Our target is a rhodanese domain-containing protein from saccharomyceta.

Target sequence: MASEQPWHAIFPPPKTTEPASLSREEVLDKLRAGSIGRDFILIDVRRNDYEGGTVRGAINLPAQTLYPTIPTLYQLFKNAGVRHVIWYCGSSRGRGTRAAGWFNDHIQDQGDKQMQSVILLGGIKGWATAGEDFVEFIDGYVPEHWAQLQS

Starting nanobody, numbered sequentially along its chain: QVQLVETGGGLVQAGGSLRLSCVASGGISSIYFMGWFRQAPGKERDFVAGIDLDSGETYYQDSVKGRFTISRDNAKNTVYLQMNSLKPEDTAVYYCKAELVGRFGFEDEYGVWGRGTLVTVSS

Co-folded model of the target and the binder:
Amino acid sequence: MASEQPWHAIFPPPKTTEPASLSREEVLDKLRAGSIGRDFILIDVRRNDYEGGTVRGAINLPAQTLYPTIPTLYQLFKNAGVRHVIWYCGSSRGRGTRAAGWFNDHIQDQGDKQMQSVILLGGIKGWATAGEDFVEFIDGYVPEHWAQLQS
Amino acid sequence: QVQLVETGGGLVQAGGSLRLSCVASGGISSIYFMGWFRQAPGKERDFVAGIDLDSGETYYQDSVKGRFTISRDNAKNTVYLQMNSLKPEDTAVYYCKAELVGRFGFEDEYGVWGRGTLVTVSS
Repeated sequence: MASEQPWHAIFPPPKTTEPASLSREEVLDKLRAGSIGRDFILIDVRRNDYEGGTVRGAINLPAQTLYPTIPTLYQLFKNAGVRHVIWYCGSSRGRGTRAAGWFNDHIQDQGDKQMQSVILLGGIKGWATAGEDFVEFIDGYVPEHWAQLQS
Repeated sequence: QVQLVETGGGLVQAGGSLRLSCVASGGISSIYFMGWFRQAPGKERDFVAGIDLDSGETYYQDSVKGRFTISRDNAKNTVYLQMNSLKPEDTAVYYCKAELVGRFGFEDEYGVWGRGTLVTVSS
């Protein structure tokens, strides 16, 4: 057995391996409708790469410490009437997908038919490079950061 | 199908350096994590170093911290392991592993493996 593992190895893998997703255009429409904190929540799960800005109104909850907090987060979001919990990281392929899967597993365990755990397709990298309409909704935007990643 | 090919192994004296390369091909857009493992004769495969391809965050077994460095070149779909200050205890077959999105759970525990490259460190 390998003696050391990546951060996620100490947690069970999610049962939900392909959570539902929303395009960045769909999430932009939700932001323009002004319902963050009521109808939906955005969660940025980056830690060491939490740089260059984040989508407006998102909460930063690093994936590395997320798993044990899921029951509490679920209860808070349920009490607030949240219907979509939207997860992302840099590209949403690793950390964002795992977080969305873990949270969906908890939703299913609770028998909740109204709340959905979904990923933001393309993550913050996709968002930050998708043009002016998306950049407008980045808090703390640092254009040099994203320009360095585009080559 | 994701395929991994390791190169760069060989014979080196203690204190020397080697750089291993792992080139990924096939359905590479699904890879979110790559790492190096090693297997000495008669032993289990042990984790050596890994890199999250989204964040760039790196992980090292304690015995190699400060001596080994994992890095990547996304344009070439390649992950490198720079091994400095090599010791006879580092002698092993070194394997590259890739972890894939959409295959979490028990399937992801095994990932995709390369064929390995032998590193021999002589005293």

Every structure and binding verdict here is a prediction, with no experiment behind it.

## Candidate 1

We begin with D54K/S55H/F104A. The binder's D54 hydrogen-bonds to target G90 and S91 and forms a salt bridge with R95. Binder S55 rests against target D49, and F104 against target P14, T17, T97 and R98.

In the prediction, this variant looks like a worse binder than the start, which remains our working design. It has no reliable pose. Lysine near an arginine and the loss of a large ring are both plausible causes.

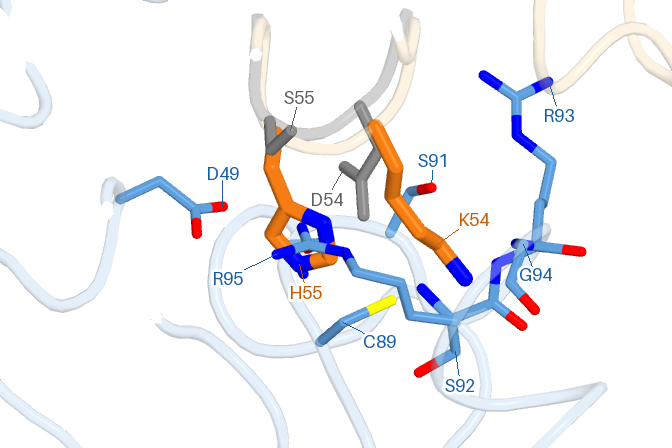
D54K/S55H overlaid on the earlier pose, with old side chains gray, new ones orange and target residues, including D49, S91 and R95, blue. These views use one predicted model apiece and draw its polar contacts as dashes; the text counts only contacts that most of the models share.

## Candidate 2

Y32F/D54Y/V101A changes D54 again, along with Y32, which touches target G94 and hydrogen-bonds to R98, and V101, which leans on target R93.

Predicted recognition of the target is poorer, and the binder's placement is uncertain. Losing the polar bonds of Y32 and D54 may be responsible.

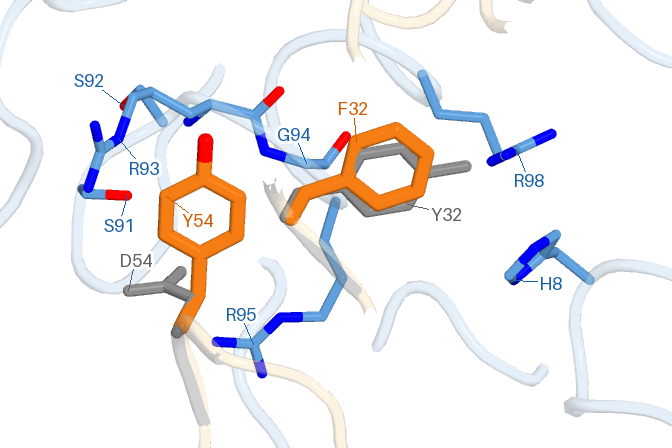
D54Y/Y32F overlaid on the earlier pose near target G94, R95 and R98.

## Candidate 3

Now take S29D/Y32W/Y110N. The S29 backbone hydrogen-bonds to target R93, Y32 meets target G94 and R98, and Y110 has no lasting contact.

The binder is expected to hold on more tightly, so this becomes the working design. D29 keeps the backbone bond, and W32 lies against target H8 and G94. Binder D52 gains a salt bridge to target R95, and Y59 a hydrogen bond to target W7. The broader ring and an acid near R93 could both help.

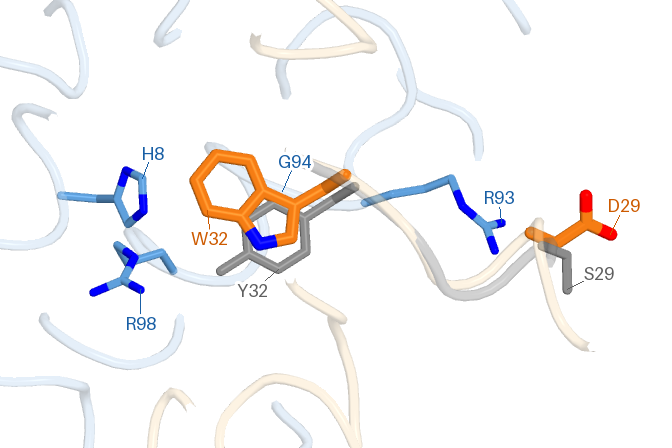
Y32W/S29D with target H8, R93, G94 and R98.

## Candidate 4

D54V/S55N replaces the aspartate bonded to target G90, S91 and R95, and the serine beside target D49.

Modelled contact with the target weakens sharply, leaving no dependable pose. Valine cannot supply aspartate's polar bonds, though the larger asparagine may also hurt.

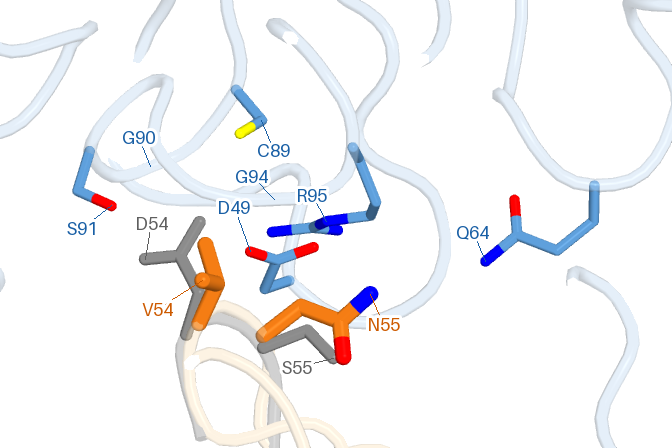
D54V/S55N overlaid on the earlier pose near target D49, G90, S91 and R95.

## Candidate 5

Consider S30R/D52E/E107G. S30 grazes target R93, D52 pairs with target R95, and E107 has no regular partner.

So here's the deal: this variant is predicted to bind better, and we carry it forward. E52 keeps the salt bridge and now presses against R95, while R30 and G107 make no stable contact. The pose shifts, bringing binder D62 onto target S3 and F106 onto target P6, while Y59 loses its bond to target W7. Glutamate's longer reach may favor this seating.

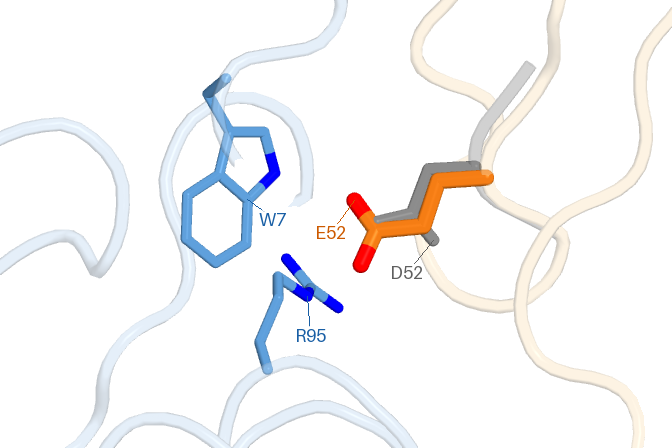
D52E with target W7 and R95.

## Candidate 6

R30H/D54Y/G56Y alters two residues without lasting contacts, plus D54, which now reaches target K125 as well as G90, S91 and R95.

Computed binding strength seems far lower than for the working design, and no convincing pose emerges. The tyrosines may crowd the loop while a useful charge disappears.

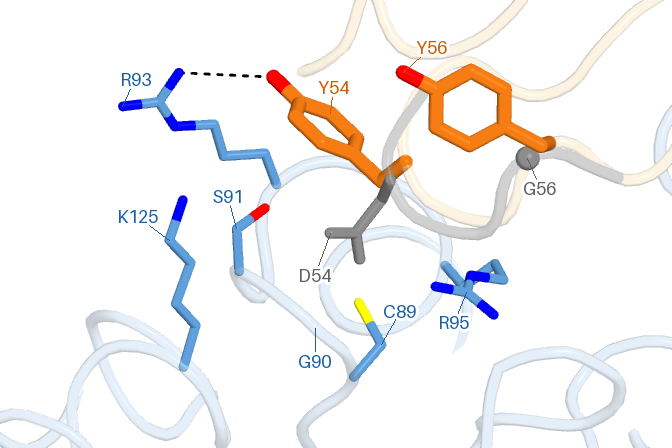
D54Y/G56Y with target G90, S91, R95 and K125.

## Candidate 7

Next comes D29L/I31D/F33V. D29 bonds through its backbone to target R93, I31 brushes that arginine, and F33 sits on target P6 and H8.

This looks like a much worse binder in the prediction. Losing the ring at 33 may matter, but without a trustworthy pose, the contacts cannot tell us.

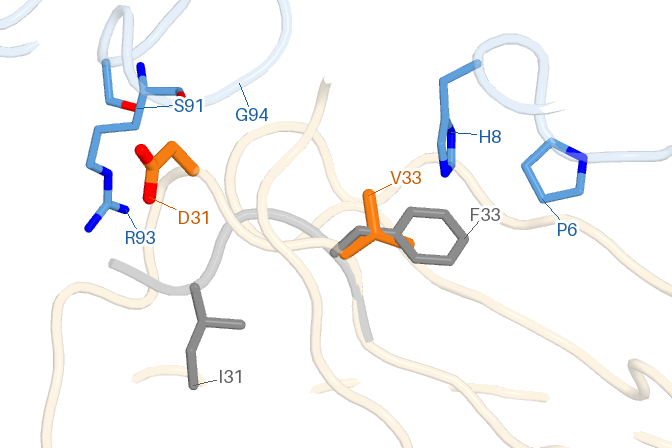
I31D/F33V overlaid on the earlier pose near target P6, H8 and R93.

## Candidate 8

F33Y alone adds a hydroxyl to the ring lying on target P6 and H8.

Predicted recognition is about equal, so the working design stays. Tyrosine keeps the same packing, suggesting there is room for the hydroxyl, although binder D62 loses its hydrogen bond to target S3.

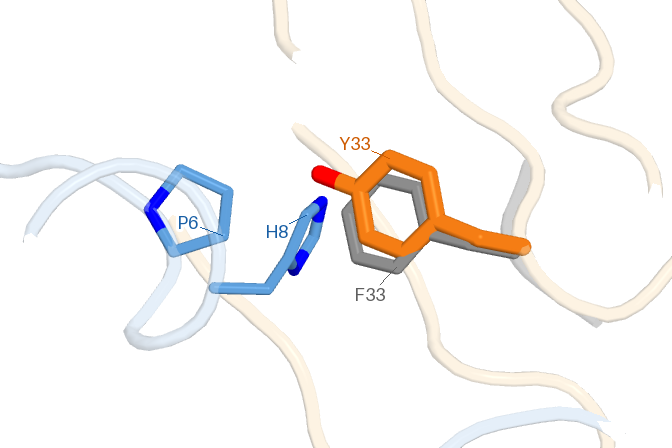
F33Y with target P6 and H8.

## Candidate 9

Turn to D29F/F104Y/F106G. D29 has its backbone bond to target R93, F104 nestles among target P14, T97 and R98, and F106 covers target P6 and A9.

The binder is expected to hold on more loosely. F29 keeps the backbone bond, but Y104 disengages and G106 only skims target P13 and P14. Binder D62 also leaves target S3. Lost aromatic packing is the likely cost.

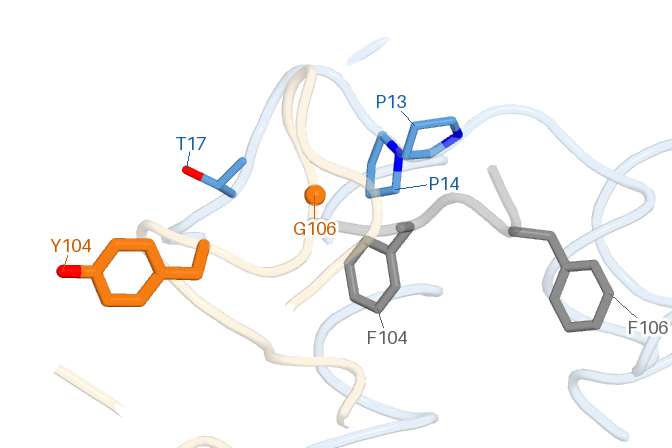
F104Y/F106G near target P13, P14 and T17, with the old binder overlaid on the new pose.

## Candidate 10

S55R puts a positive charge where serine touches the target's acidic D49.

Contact with the target is predicted to weaken greatly, with no settled pose. Opposite charges sound attractive, but this spot probably lacks room for arginine. That fits the earlier losses involving histidine and asparagine, both larger than serine.

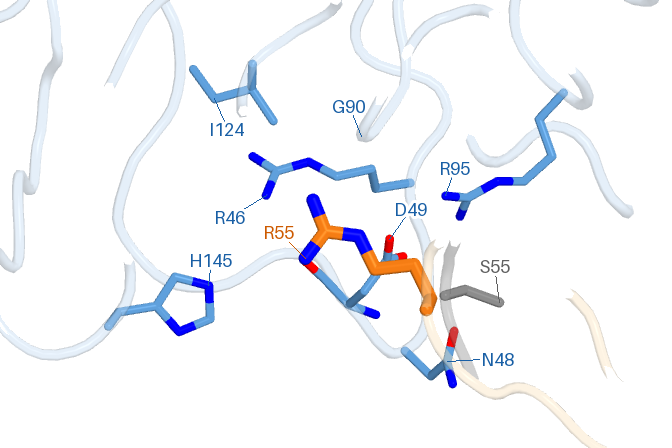
S55R overlaid on the earlier pose near target R46, D49 and R95.

## Candidate 11

In R30H/D54L/Y59F, the outgoing R30 has no regular partner, D54 engages target G90, S91, R95 and K125, and Y59 lies along target Q5, P6 and W7.

Here's the deal this time: predicted binding is far worse, and the binder cannot be placed reliably. Leucine is near aspartate in size, so missing charge and hydrogen bonds are the suspects, though Y59F may contribute.

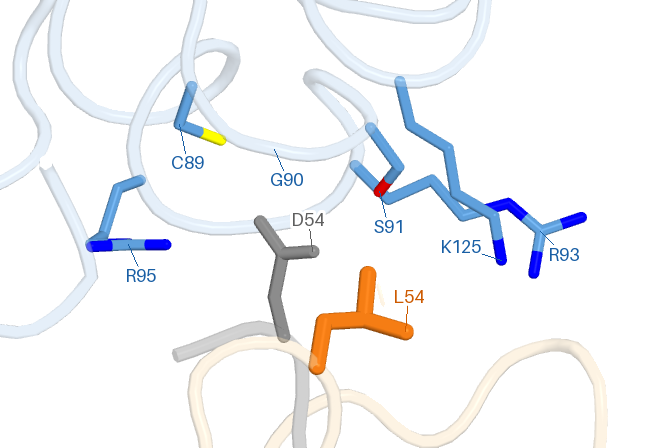
D54L with target G90, S91, R95 and K125.

## Candidate 12

D108E lengthens an acidic residue that has no consistent target contact.

Computed binding strength seems level with the working design, which we keep. Binder D62 loses its hydrogen bond to target S3, but E108 still engages nothing, probably explaining the indifference.

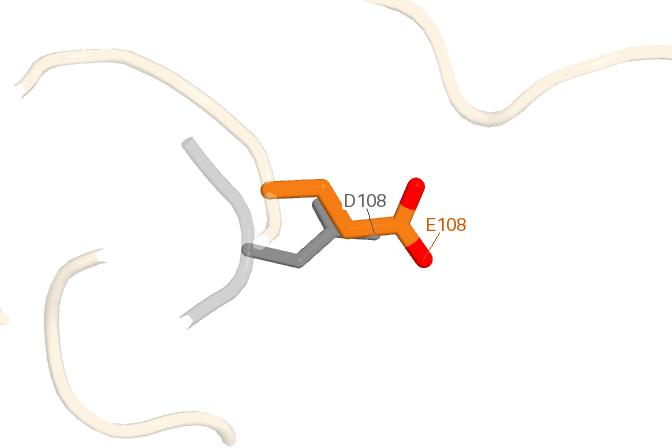
D108E, with no target residue near enough to draw.

## Candidate 13

Now I28D/F33Y/E99L. I28 grazes target R93, F33 rests on target P6 and H8, and E99 hydrogen-bonds to that histidine.

The modelled variant looks like a better binder and becomes the working design. D28 still only grazes R93, and neither Y33 nor L99 keeps a steady contact. Binder W32 trades target H8 for R93, and D54 is no longer close to the like charge of target D49. Reduced repulsion may help, but the mutated residues' own contacts don't explain the gain.

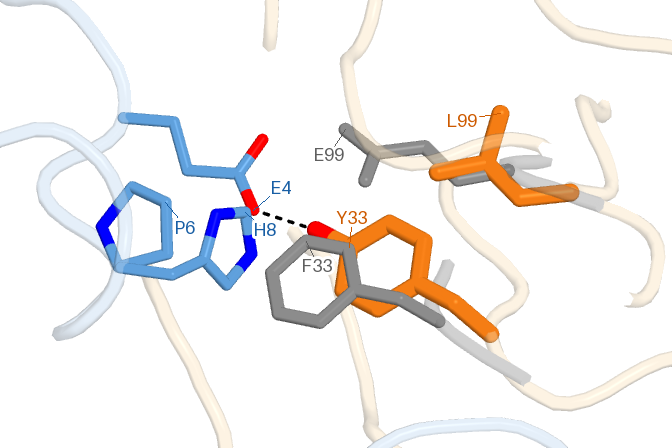
F33Y/E99L with target E4, P6 and H8.

## Candidate 14

I31R/V101S changes I31, whose backbone bonds to target R93, and V101, which touches target R93 and T97.

Predicted recognition improves, and both mutations carry forward. R31 keeps the backbone bond, while S101 stays against R93 and hydrogen-bonds to its backbone and to T97. Binder F104 also gains target P13, and F106 gains target H8. A small hydroxyl probably suits these polar partners better than valine.

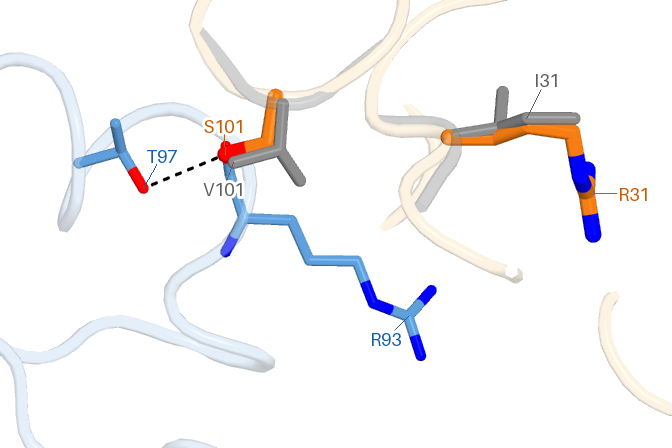
V101S/I31R with target R93 and T97.

## Candidate 15

D29S/S101V restores two starting residues. At this point D29 only brushes target R93, while S101 bonds to target R93 and T97.

The binder is expected to hold on far more loosely, and no clear pose emerges. Valine cannot make serine's side-chain hydrogen bonds, although losing the acid near R93 may count too.

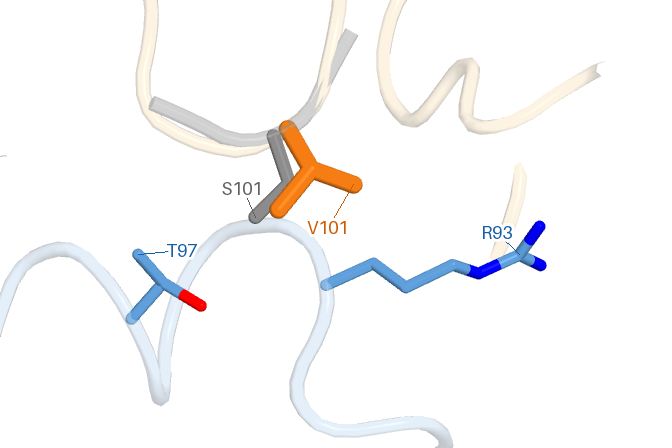
S101V with target R93 and T97.

## Candidate 16

F106L swaps the ring against target P6 and H8 for a smaller, branched side chain.

By prediction, contact with the target should strengthen, so we adopt the mutation. L106 touches only P6. Leucine may fit the proline more comfortably, but the contacts alone don't account for the improvement.

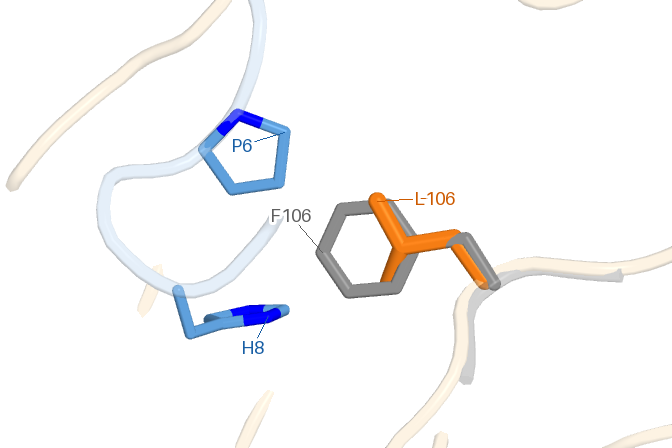
F106L with target P6 and H8.

## Candidate 17

Take R31H/E57P/Y59F. R31 lightly touches target R93, E57 skims target W7, N48 and Q64, and Y59 lies along target E4, Q5 and P6.

So here's the deal: it is predicted to bind far worse, with no credible pose. Proline may distort the binder's loop, or the Y59 hydroxyl may matter; we cannot separate the effects.

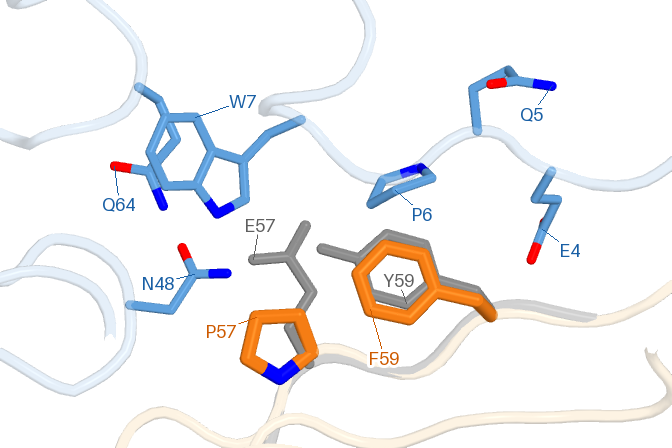
Y59F/E57P overlaid on the earlier pose near target E4, P6, W7 and N48.

## Candidate 18

F104A removes the ring seated among target P13, P14, T17, T97 and R98.

Computed binding strength seems far lower. A104 has no lasting contact, binder D29 loses a salt bridge to target R93, and S101 loses its bond to target T97. Since this mutation stands alone, we can infer that the ring helps steady the wider interface.

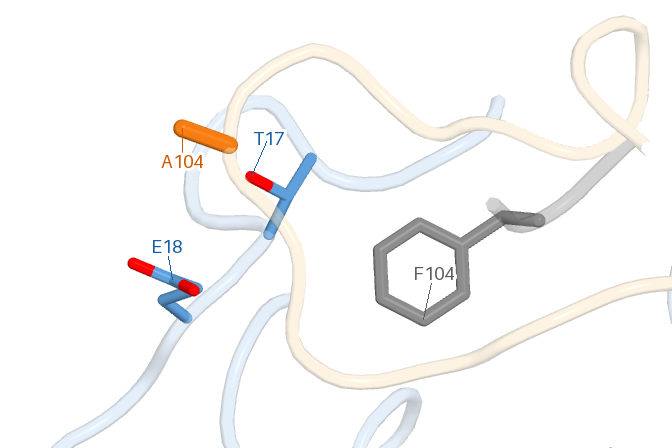
F104A near target T17 and E18, with the old binder overlaid on the new pose.

## What this target wants

The best design is candidate 16, predicted to bind far better than the start: QVQLVETGGGLVQAGGSLRLSCVASGGDDRRWYMGWFRQAPGKERDFVAGIELDSGETYYQDSVKGRFTISRDNAKNTVYLQMNSLKPEDTAVYYCKALLSGRFGLGDENGVWGRGTLVTVSS

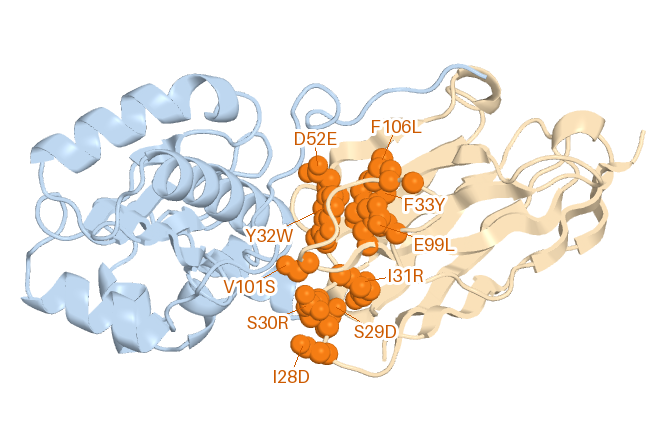
The whole final complex, with the target pale blue, the binder pale orange and side chains that differ from the start as orange spheres.

The predictions favor phenylalanine at binder position 104, against target P13, P14, T97 and R98, and leucine at 106, against target P6. They favor aspartate at 54, bonding to target S91, and a small serine at 55 beside target D49. Every candidate replacing D54 fares worse, though none changes it alone.

Around target R93, they favor an acidic D29, a broad aromatic W32 and a hydrogen-bonding S101, each introduced alongside other mutations. The target's N-terminal stretch is held by binder E52 and Y59, with framework residues F47, Y60, D62 and K65.

The predictions argue against hydrophobic or positive residues at 54, bulk at 55, and removing the ring at 104, where even tyrosine is suspect.